# Redesigning a Minibinder for a Phage Tail Fiber Assembly Protein, One Step at a Time

The target is the tail fiber assembly protein from *Lonsdalea quercina*.

Target sequence: MYKFANNSFYYYGMQEEYLAANNWPEGGVDVSDEVFAEFLNPEYGTKLGTDADGNPTWIDDDSIEEMEKSVLANRRDRLMDTATGKISPLQDAVDLEIATDDEIYQLKAWKKYRVELMRTDITSEEIIWPEIPS

Starting binder: SDDAADVLDEFIKEDGGPYLEIIKEYIKEVKEILEEAEEEDEEEVEEKLYRAQKVLIQLLDQLRILSPIAYKKVLKVLEKLQ

Here is the predicted structure of the unmutated complex.
């Protein structure tokens, strides 16, 4: 048995914990475990909403898609920062004309990787991440 | 990372309704990924972080329905990983 209010389900078996935290809803409708189970696996691009009678229903939502886009953007940014940190000292060695052959090779590999990261389409359904040089 | 693991540990120790055990399985998976990441090199950490974030997003989608309190706690974990 659940209380449905504020676009959320509240389990009666944990009511005491909710009351202690001042989080039990003051209104809403009671729903069965069977009704609750209908809402366990939302279709992508939907979220829980409330119909005119106060019952749960599905409505359109893009928040999960936005979270996924944020994770992808942050990953590309972190990989870019890593590549920049690898490139900087290698570029210094080249600029000072003291780079070894291996350092020159590594510099080119990391620069190629960083260019590939910049060109990675993170809005694609299938994202192909470039391989890290080392 | 220690803070994230501590939040997840507290959540796992709570006993809830019949559907909470499914959610605990997701949390245990994330915790294992993060623990593995602590002993890896920088490249492996990045891949494991990415996997953990994807699992957390799936969990957040379910927690919106199952437990608003748990949703807020797990959302803070996702924010710390970004």
């Amino acid at each position: 048995m659940y209380k449905f209010a504020n676009n959320s389900f509240y389990y009666y078996g944990m009511q005491e914990e909710y009351l202690a935290a001042n989080n039990w809803p003051e209104g809403g409708v009671d729903v069965s475990d069977e009704v609750f189970a209908e809402f366990l696996n939302p279709e992508y691009g939907t979220k829980l909403g409330t119909d005119a009678d106060g019952n749960p229903t599905w409505i359109d939502d893009d928040s999960i898609e936005e979270m996924e886009k944020s994770v992808l953007a942050n990953r590309r940014d972190r990989l870019m920062d890593t590549a920049t940190g690898k490139i900087s000292p290698l570029q210094d060695a080249v600029d000072l004309e003291i780079a070894t052959d291996d350092e020159i090779y590594q510099l080119k590999a990391w620069k190629k990787y960083r260019v590939e990261l910049m060109r990675t389409d993170i809005t694609s359904e299938e994202i192909i991440w470039p391989e890290i040089p080392s | 990372s220690d803070d994230a693991a501590d939040v997840l540990d507290e959540f796992i120790k709570e006993d809830g309704g019949p559907y909470l055990e499914i959610i605990k399985e997701y949390i245990k998976e994330v915790k294992e990924i993060l623990e593995e990441a602590e002993e890896e090199d920088e490249e492996e950490v990045e891949e494991k972080l990415y996997r953990a974030q994807k699992v957390l997003i799936q969990l957040l989608d379910q927690l919106r329905i199952l437990s608003p309190i748990a949703y807020k706690k797990v959302l803070k974990v996702l924010e710390k990983l970004q």

Every structure and every binding outcome described here comes from computation, not from an experiment.

## p.Leu20Pro and p.Tyr50Phe

For binding to the target, is the variant carrying p.Leu20Pro in a loop and p.Tyr50Phe on helix 3 an upgrade or a downgrade? An upgrade, by prediction, and it becomes the template. Position 50 lies against the target's Val71, Leu72 and Arg75, and Phe50 keeps all three contacts. Neither Leu20 nor Pro20 holds a steady contact, while neighboring Tyr19 lets go of the target's Phe36 and Leu40. The contacts don't account for the gain, though losing a polar hydroxyl may suit this largely apolar spot.

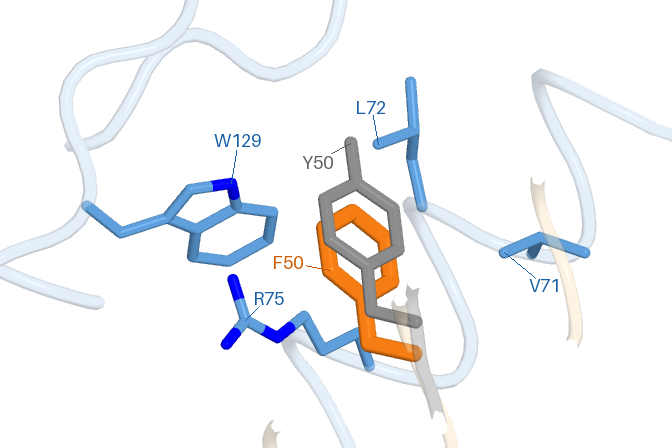
p.Tyr50Phe on the binder, with the old side chain in gray, the new one in orange and the target's Val71, Leu72 and Arg75 in blue. In every panel, a dashed line is a polar contact in that particular model; a bond that most other predictions lack is treated as absent in the text.

## p.Arg64Ser and p.Leu66Ala

How does pairing p.Arg64Ser with p.Leu66Ala, both on helix 3, look for binding? Poor: binding is predicted to weaken, and the template stays. Arg64 pairs with the target's Asp61, hydrogen-bonds to the backbone of Thr46 and lies along Lys47 and Ile64. Ser64 holds none of this. Leu66 rests on the target's Phe36, and Ala66 doesn't reach it steadily. Both replacements are probably too small for the contacts they inherit, but the step can't say which costs more.

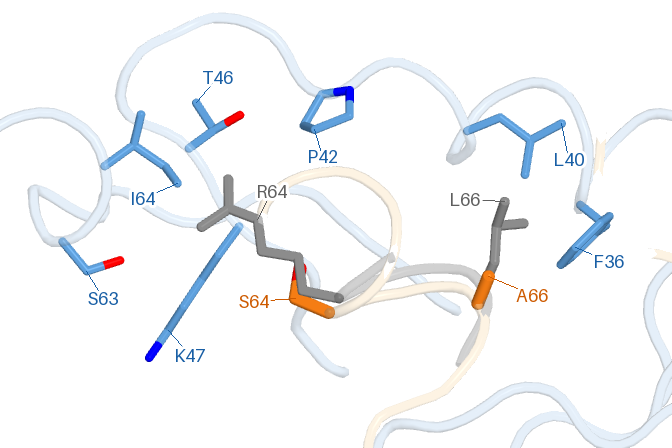
p.Arg64Ser and p.Leu66Ala beside the target's Phe36, Thr46, Lys47 and Ile64.

## p.Glu46Asp, p.Gln53Glu and p.Leu66Val

Do p.Glu46Asp, p.Gln53Glu and p.Leu66Val, all on helix 3, raise, lower or preserve binding together? They raise it, the prediction says, and all three join the template. Asp46 keeps the salt bridges to the target's Arg75 and Arg78. Glu53 still touches Val71 and adds a salt bridge of its own to Arg78. Val66 stays on Phe36, and nearby Glu43 now pairs with the target's Lys86. Extra negative charge facing a basic patch is a likely contributor, although the three substitutions are not separated.

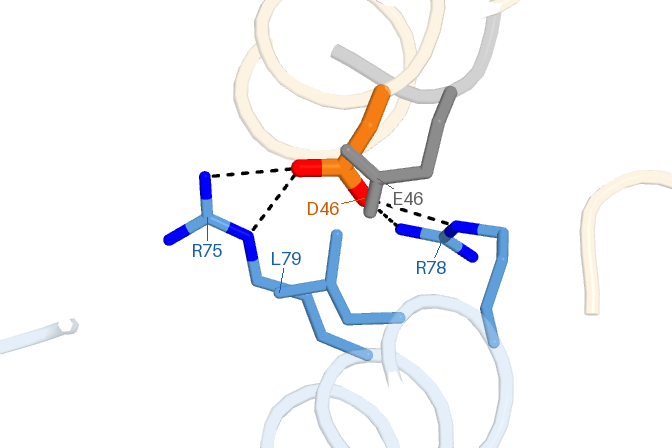
p.Glu46Asp on the binder, facing the target's Arg75, Arg78 and Leu79.

## p.Asp46Ala and p.Phe50Val

For binding to the target, is the variant with p.Asp46Ala and p.Phe50Val an upgrade or a downgrade? A severe downgrade, as modelled, so the template is unchanged. Asp46 gives up both salt bridges, and Ala46 merely touches the target's Arg75. Val50 still reaches Val71, Leu72 and Arg75, but Glu43, Leu49 and Ile57 each lose a contact nearby. The missing charge at 46 is a plausible cause. The smaller side chain at 50 may add to it.

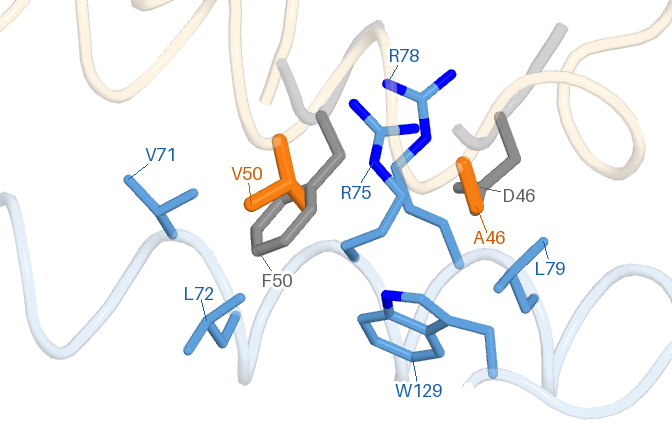
p.Asp46Ala and p.Phe50Val near the target's Val71, Leu72, Arg75 and Arg78.

## p.Gly17Val, p.Pro18Glu and p.Leu49Asp

How do p.Gly17Val and p.Pro18Glu in the loop, with p.Leu49Asp on helix 3, look for binding? Unpromising: predicted binding drops, and none is kept. Pro18 sits on the target's Tyr11, whereas Glu18 finds no steady partner. Val17 swaps fleeting contact with Tyr11 and Met14 for equally fleeting contact with Tyr18. Asp49 has only a loose hold on Arg78, where Leu49 packed firmly. Glu43 also loses Lys86. A charged side chain is probably a poor substitute for proline against Tyr11.

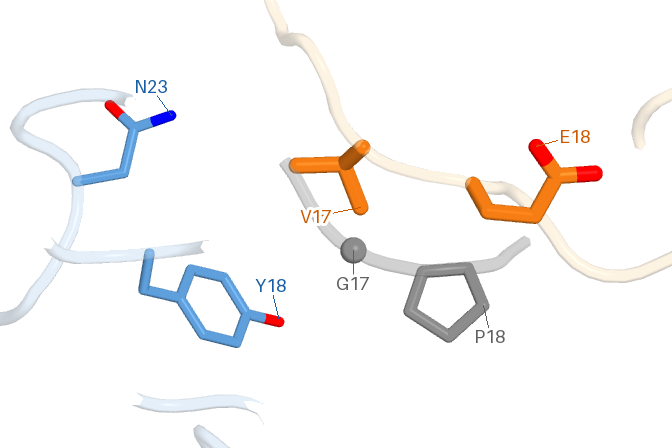
p.Gly17Val and p.Pro18Glu near the target's Tyr18 and Asn23, with the old binder laid onto the new pose.

## p.Glu53Val, p.Leu81Tyr and p.Gln82His

Do p.Glu53Val on helix 3, p.Leu81Tyr on helix 4 and p.Gln82His at the chain's end raise, lower or preserve binding? They lower it sharply in the prediction, and the template stands. Glu53 touches the target's Val71 and pairs with Arg78, Leu81 only grazes Arg78, and Gln82 rests on Asn74. The variant's placement on the target is too uncertain to read new contacts from. Valine can't carry the charge that pairs with Arg78, which may be part of the loss.

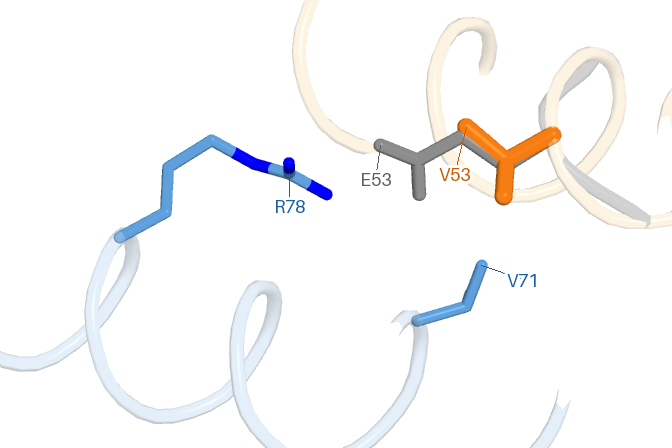
p.Glu53Val by the target's Val71 and Arg78, with the variant laid onto the earlier design's pose.

## p.Pro18Leu, p.Ile57His and p.Arg64Gln

For binding to the target, is combining p.Pro18Leu in the loop with p.Ile57His and p.Arg64Gln on helix 3 an upgrade or a downgrade? A steep downgrade, computationally, and the template holds. Pro18 covers Tyr11. Ile57 nestles among the target's Ile64, Met67, Glu68 and Val71. Arg64 pairs with Asp61 and hydrogen-bonds to Ser63 and the Thr46 backbone. The model doesn't place this variant reliably, so its contacts can't be compared. Glutamine's lack of charge would rule out the Asp61 salt bridge, one likely cost among several.

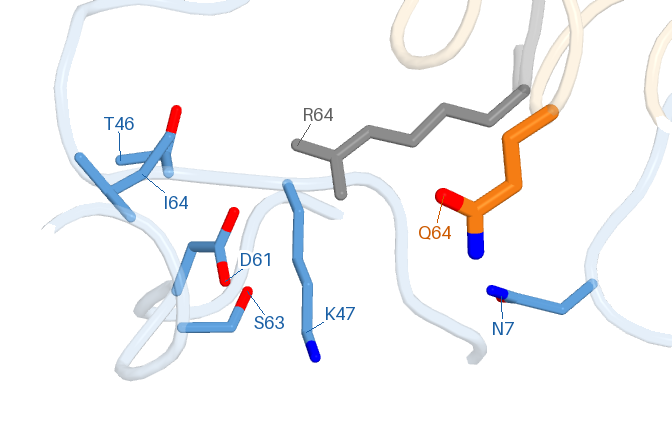
p.Arg64Gln on the binder, with the target's Thr46, Lys47, Asp61 and Ser63.

## p.Arg64Asp and p.Ile69Met

How does p.Arg64Asp on helix 3, joined by p.Ile69Met on helix 4, look for binding? Weak: binding is expected to worsen, and the template carries on. Asp64 loses the whole set of Arg64 contacts apart from a passing touch on the target's Lys47. Met69 drops Ile69's contact with Asn23. Placing a negative charge where Arg64 had paired with the target's own Asp61 probably hurts, though the change at 69 is mixed in.

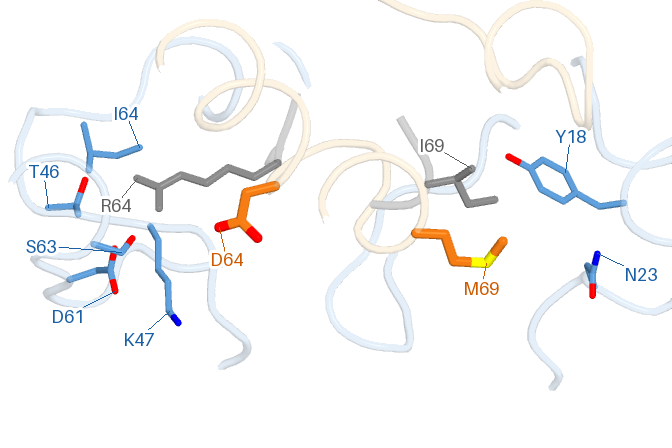
p.Arg64Asp and p.Ile69Met, with the target's Asn23, Lys47 and Asp61 among the residues drawn.

## p.Phe50Met and p.Leu78Arg

Do p.Phe50Met on helix 3 and p.Leu78Arg on helix 4 raise, lower or preserve binding? They lower it by a wide margin, according to the prediction, and the template remains. Met50 keeps the target's Val71 and Arg75 but loses Leu72. Arg78 of the binder gains contacts, packing on Met67 and hydrogen-bonding to Ser70, yet Glu43 lets go of Lys86 and Ile57 of Ile64. Methionine has no aromatic ring to offer, which may matter at position 50. New contacts alone don't guarantee a better prediction.

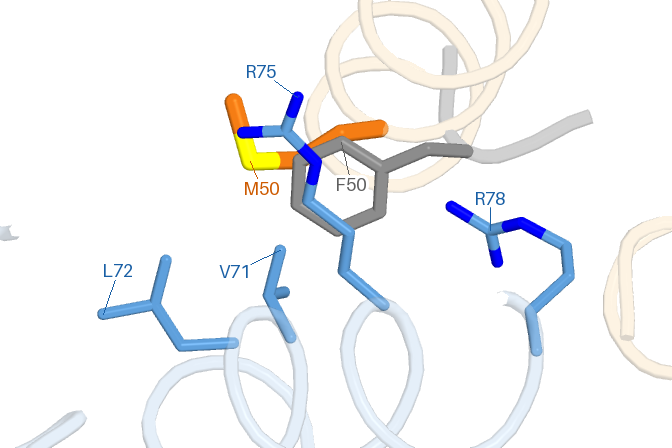
p.Phe50Met near the target's Val71, Leu72 and Arg75.

## p.Phe50Trp and p.Ile65Met

For binding to the target, is the variant with p.Phe50Trp and p.Ile65Met, both on helix 3, an upgrade or a downgrade? A downgrade in the model, so neither is adopted. Trp50 keeps Arg75 but loses the target's Val71 and Leu72, perhaps because the larger ring system fits less well. Met65 still has plenty of company in Phe39, Leu40, Pro42, Leu48 and Trp58, though it loses Phe9. Elsewhere, Val66 comes away from Phe36.

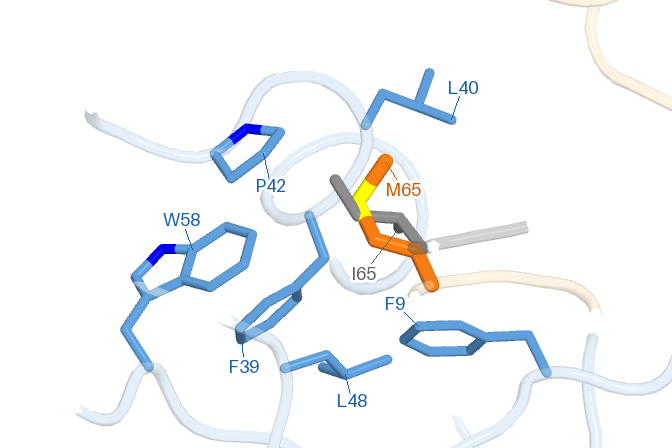
p.Ile65Met among the target's Phe9, Phe39, Pro42, Leu48 and Trp58.

## p.Lys54Met and p.Gln62Leu

How does p.Lys54Met with p.Gln62Leu, both on helix 3, look for binding? Promising: binding is predicted to improve, and both enter the template. Lys54 has no steady contact, while Met54 packs against the target's Glu68 and Val71. Gln62 hydrogen-bonds to the backbone of Leu40. Leu62 trades that bond for packing on Leu40 and Pro42. More apolar surface against apolar target residues is a reasonable explanation, but the two changes can't be ranked.

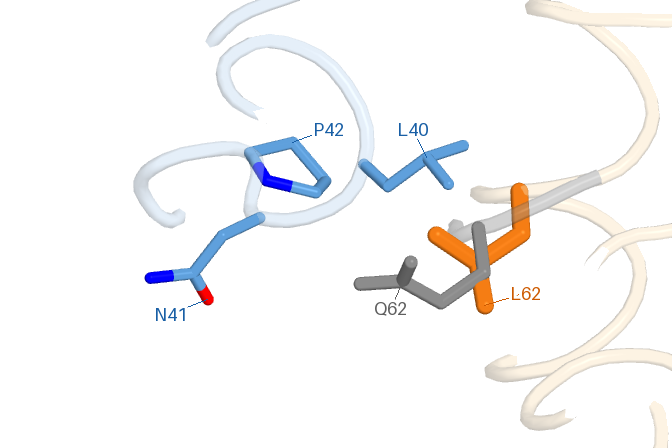
p.Gln62Leu on the binder, beside the target's Leu40 and Pro42.

## p.Asp15His, p.Arg64Leu and p.Val74Ile

Do p.Asp15His in the loop, p.Arg64Leu on helix 3 and p.Val74Ile on helix 4 raise, lower or preserve binding? They lower it, and the predicted drop is large, so the template is kept. His15 grazes the target's Met14 just as Asp15 did, and position 74 has no steady contact either way. Leu64 is the clearest change: it only brushes Asn7, Leu48 and Ser63. An apolar side chain can't replace arginine's salt bridge to the target's Asp61, a likely reason for the fall.

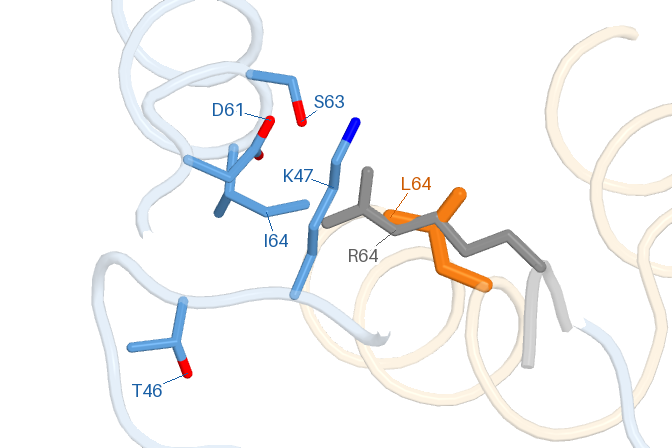
p.Arg64Leu near the target's Thr46, Lys47, Asp61 and Ser63.

## p.Pro18Gln and p.Asp61Gln

For binding to the target, is the variant with p.Pro18Gln in the loop and p.Asp61Gln on helix 3 an upgrade or a downgrade? Neither: the prediction shows a sideways move, and the template isn't replaced. Gln18 keeps the target's Tyr11 and Met14, and Gln61 keeps Pro42 and Ile64. With those contacts intact, the binder's negative charge at 61 appears dispensable.

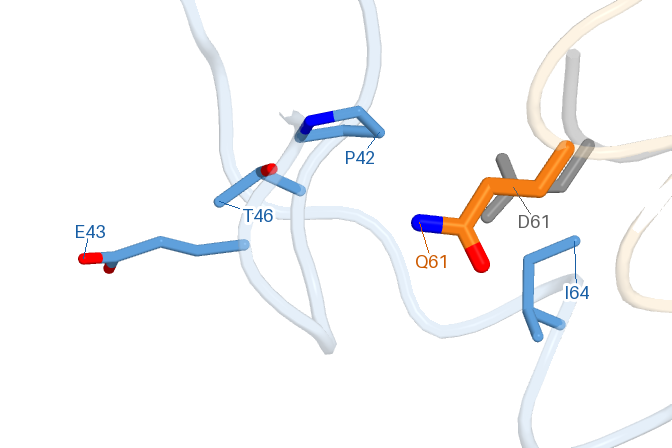
p.Asp61Gln on the binder, by the target's Pro42 and Ile64.

## p.Glu53Ile, p.Asp61His and p.Leu62Lys

How does the helix 3 trio of p.Glu53Ile, p.Asp61His and p.Leu62Lys look for binding? Very poor: predicted binding falls a long way, and the template stays put. Ile53 keeps the target's Val71 but not the salt bridge to Arg78. His61 gains a hydrogen bond to the Thr46 backbone, while Arg64 loses its own there. Lys62 hydrogen-bonds to Asn41 and the Leu40 backbone but gives up Leu62's packing on Leu40 and Pro42. Charge lost at 53 and apolar contact lost at 62 may both count.

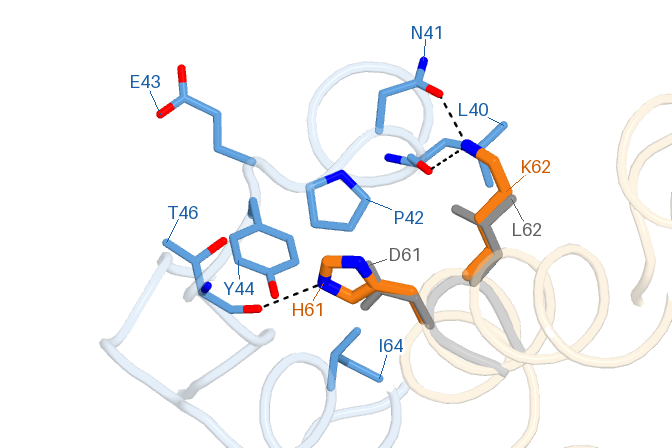
p.Asp61His and p.Leu62Lys around the target's Leu40, Asn41, Pro42 and Thr46.

## p.Asp46Lys and p.Ile65Ala

Do p.Asp46Lys and p.Ile65Ala, both on helix 3, raise, lower or preserve binding? They lower it drastically, by prediction, and the template is retained. Lys46 sits against the target's Arg78, where like charges should repel. Glu47 picks up salt bridges to Arg75 and Arg78, but Glu53 loses Arg78 and Glu43 loses Lys86. Ala65 has only glancing contact with Phe9, Phe39 and Leu48, where Ile65 packs firmly.

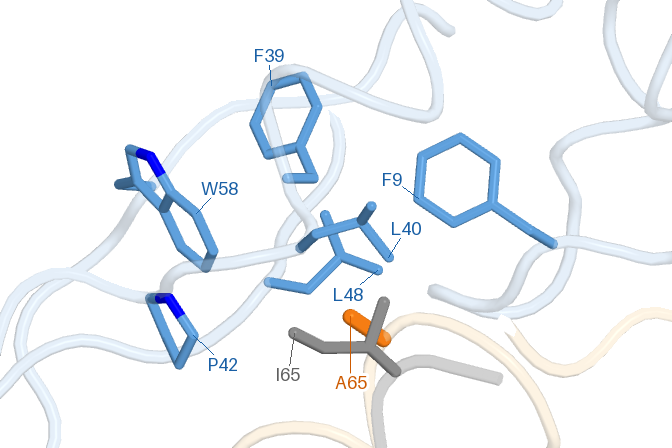
p.Ile65Ala in the setting of the target's Phe9, Pro42, Leu48 and Trp58.

## p.Phe50Arg and p.Leu62Val

For binding to the target, is p.Phe50Arg with p.Leu62Val on helix 3 an upgrade or a downgrade? A heavy downgrade, the model suggests, and the template is left as it was. Phe50 packs on the target's Val71, Leu72 and Arg75, and Leu62 on Leu40 and Pro42. The variant has no dependable placement, so what replaces those contacts is unknown. A positive charge near the target's Arg75 and Arg78 is a likely problem.

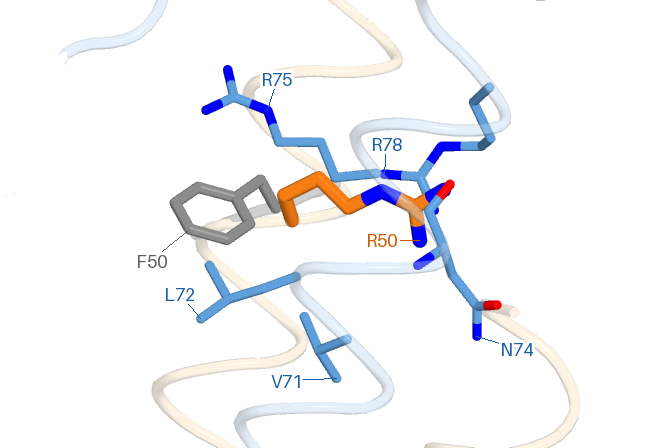
p.Phe50Arg near the target's Val71, Leu72, Arg75 and Arg78, with the variant laid onto the earlier design's pose.

## The design that comes out ahead

The best design is the template as it now stands, with p.Leu20Pro, p.Glu46Asp, p.Tyr50Phe, p.Gln53Glu, p.Lys54Met, p.Gln62Leu and p.Leu66Val. It is predicted to bind far better than the starting binder.

Final binder: SDDAADVLDEFIKEDGGPYPEIIKEYIKEVKEILEEAEEEDEEEVDEKLFRAEMVLIQLLDLLRIVSPIAYKKVLKVLEKLQ

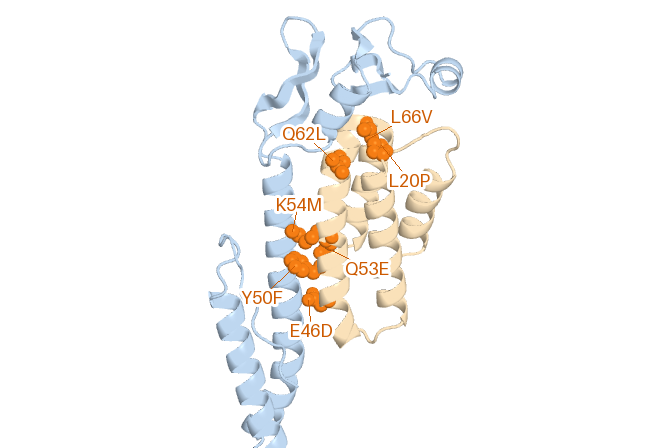
The whole final complex, with the target in pale blue, the binder in pale orange and the side chains that differ from the start as orange spheres.

## What this target wants from a binder

The predictions favor a helix 3 that alternates charge and grease to match the target. Acids at 46 and 53 suit the target's Arg75 and Arg78, and removing either charge always accompanies a large predicted loss. Phenylalanine is the best choice seen at 50: valine, methionine, tryptophan and arginine all come with losses, though never alone.

Arginine at 64 looks hard to replace. Serine, glutamine, aspartate and leucine each appear in a weaker variant, and only arginine is seen pairing with the target's Asp61. Apolar side chains suit 54, 57, 62, 65 and 66, with isoleucine favored at 65 and leucine at 62. Position 66 accepts valine, while alanine there belongs to a losing pair.

The loop at 18 and the helix position at 61 seem more forgiving, since glutamine at both leaves the prediction level. Best avoided are positive charge facing Arg75 and Arg78, negative charge at 64, and small side chains where the helix meets the target's apolar surface. Most of these lessons come from combined substitutions, so single changes would be the natural way to test them.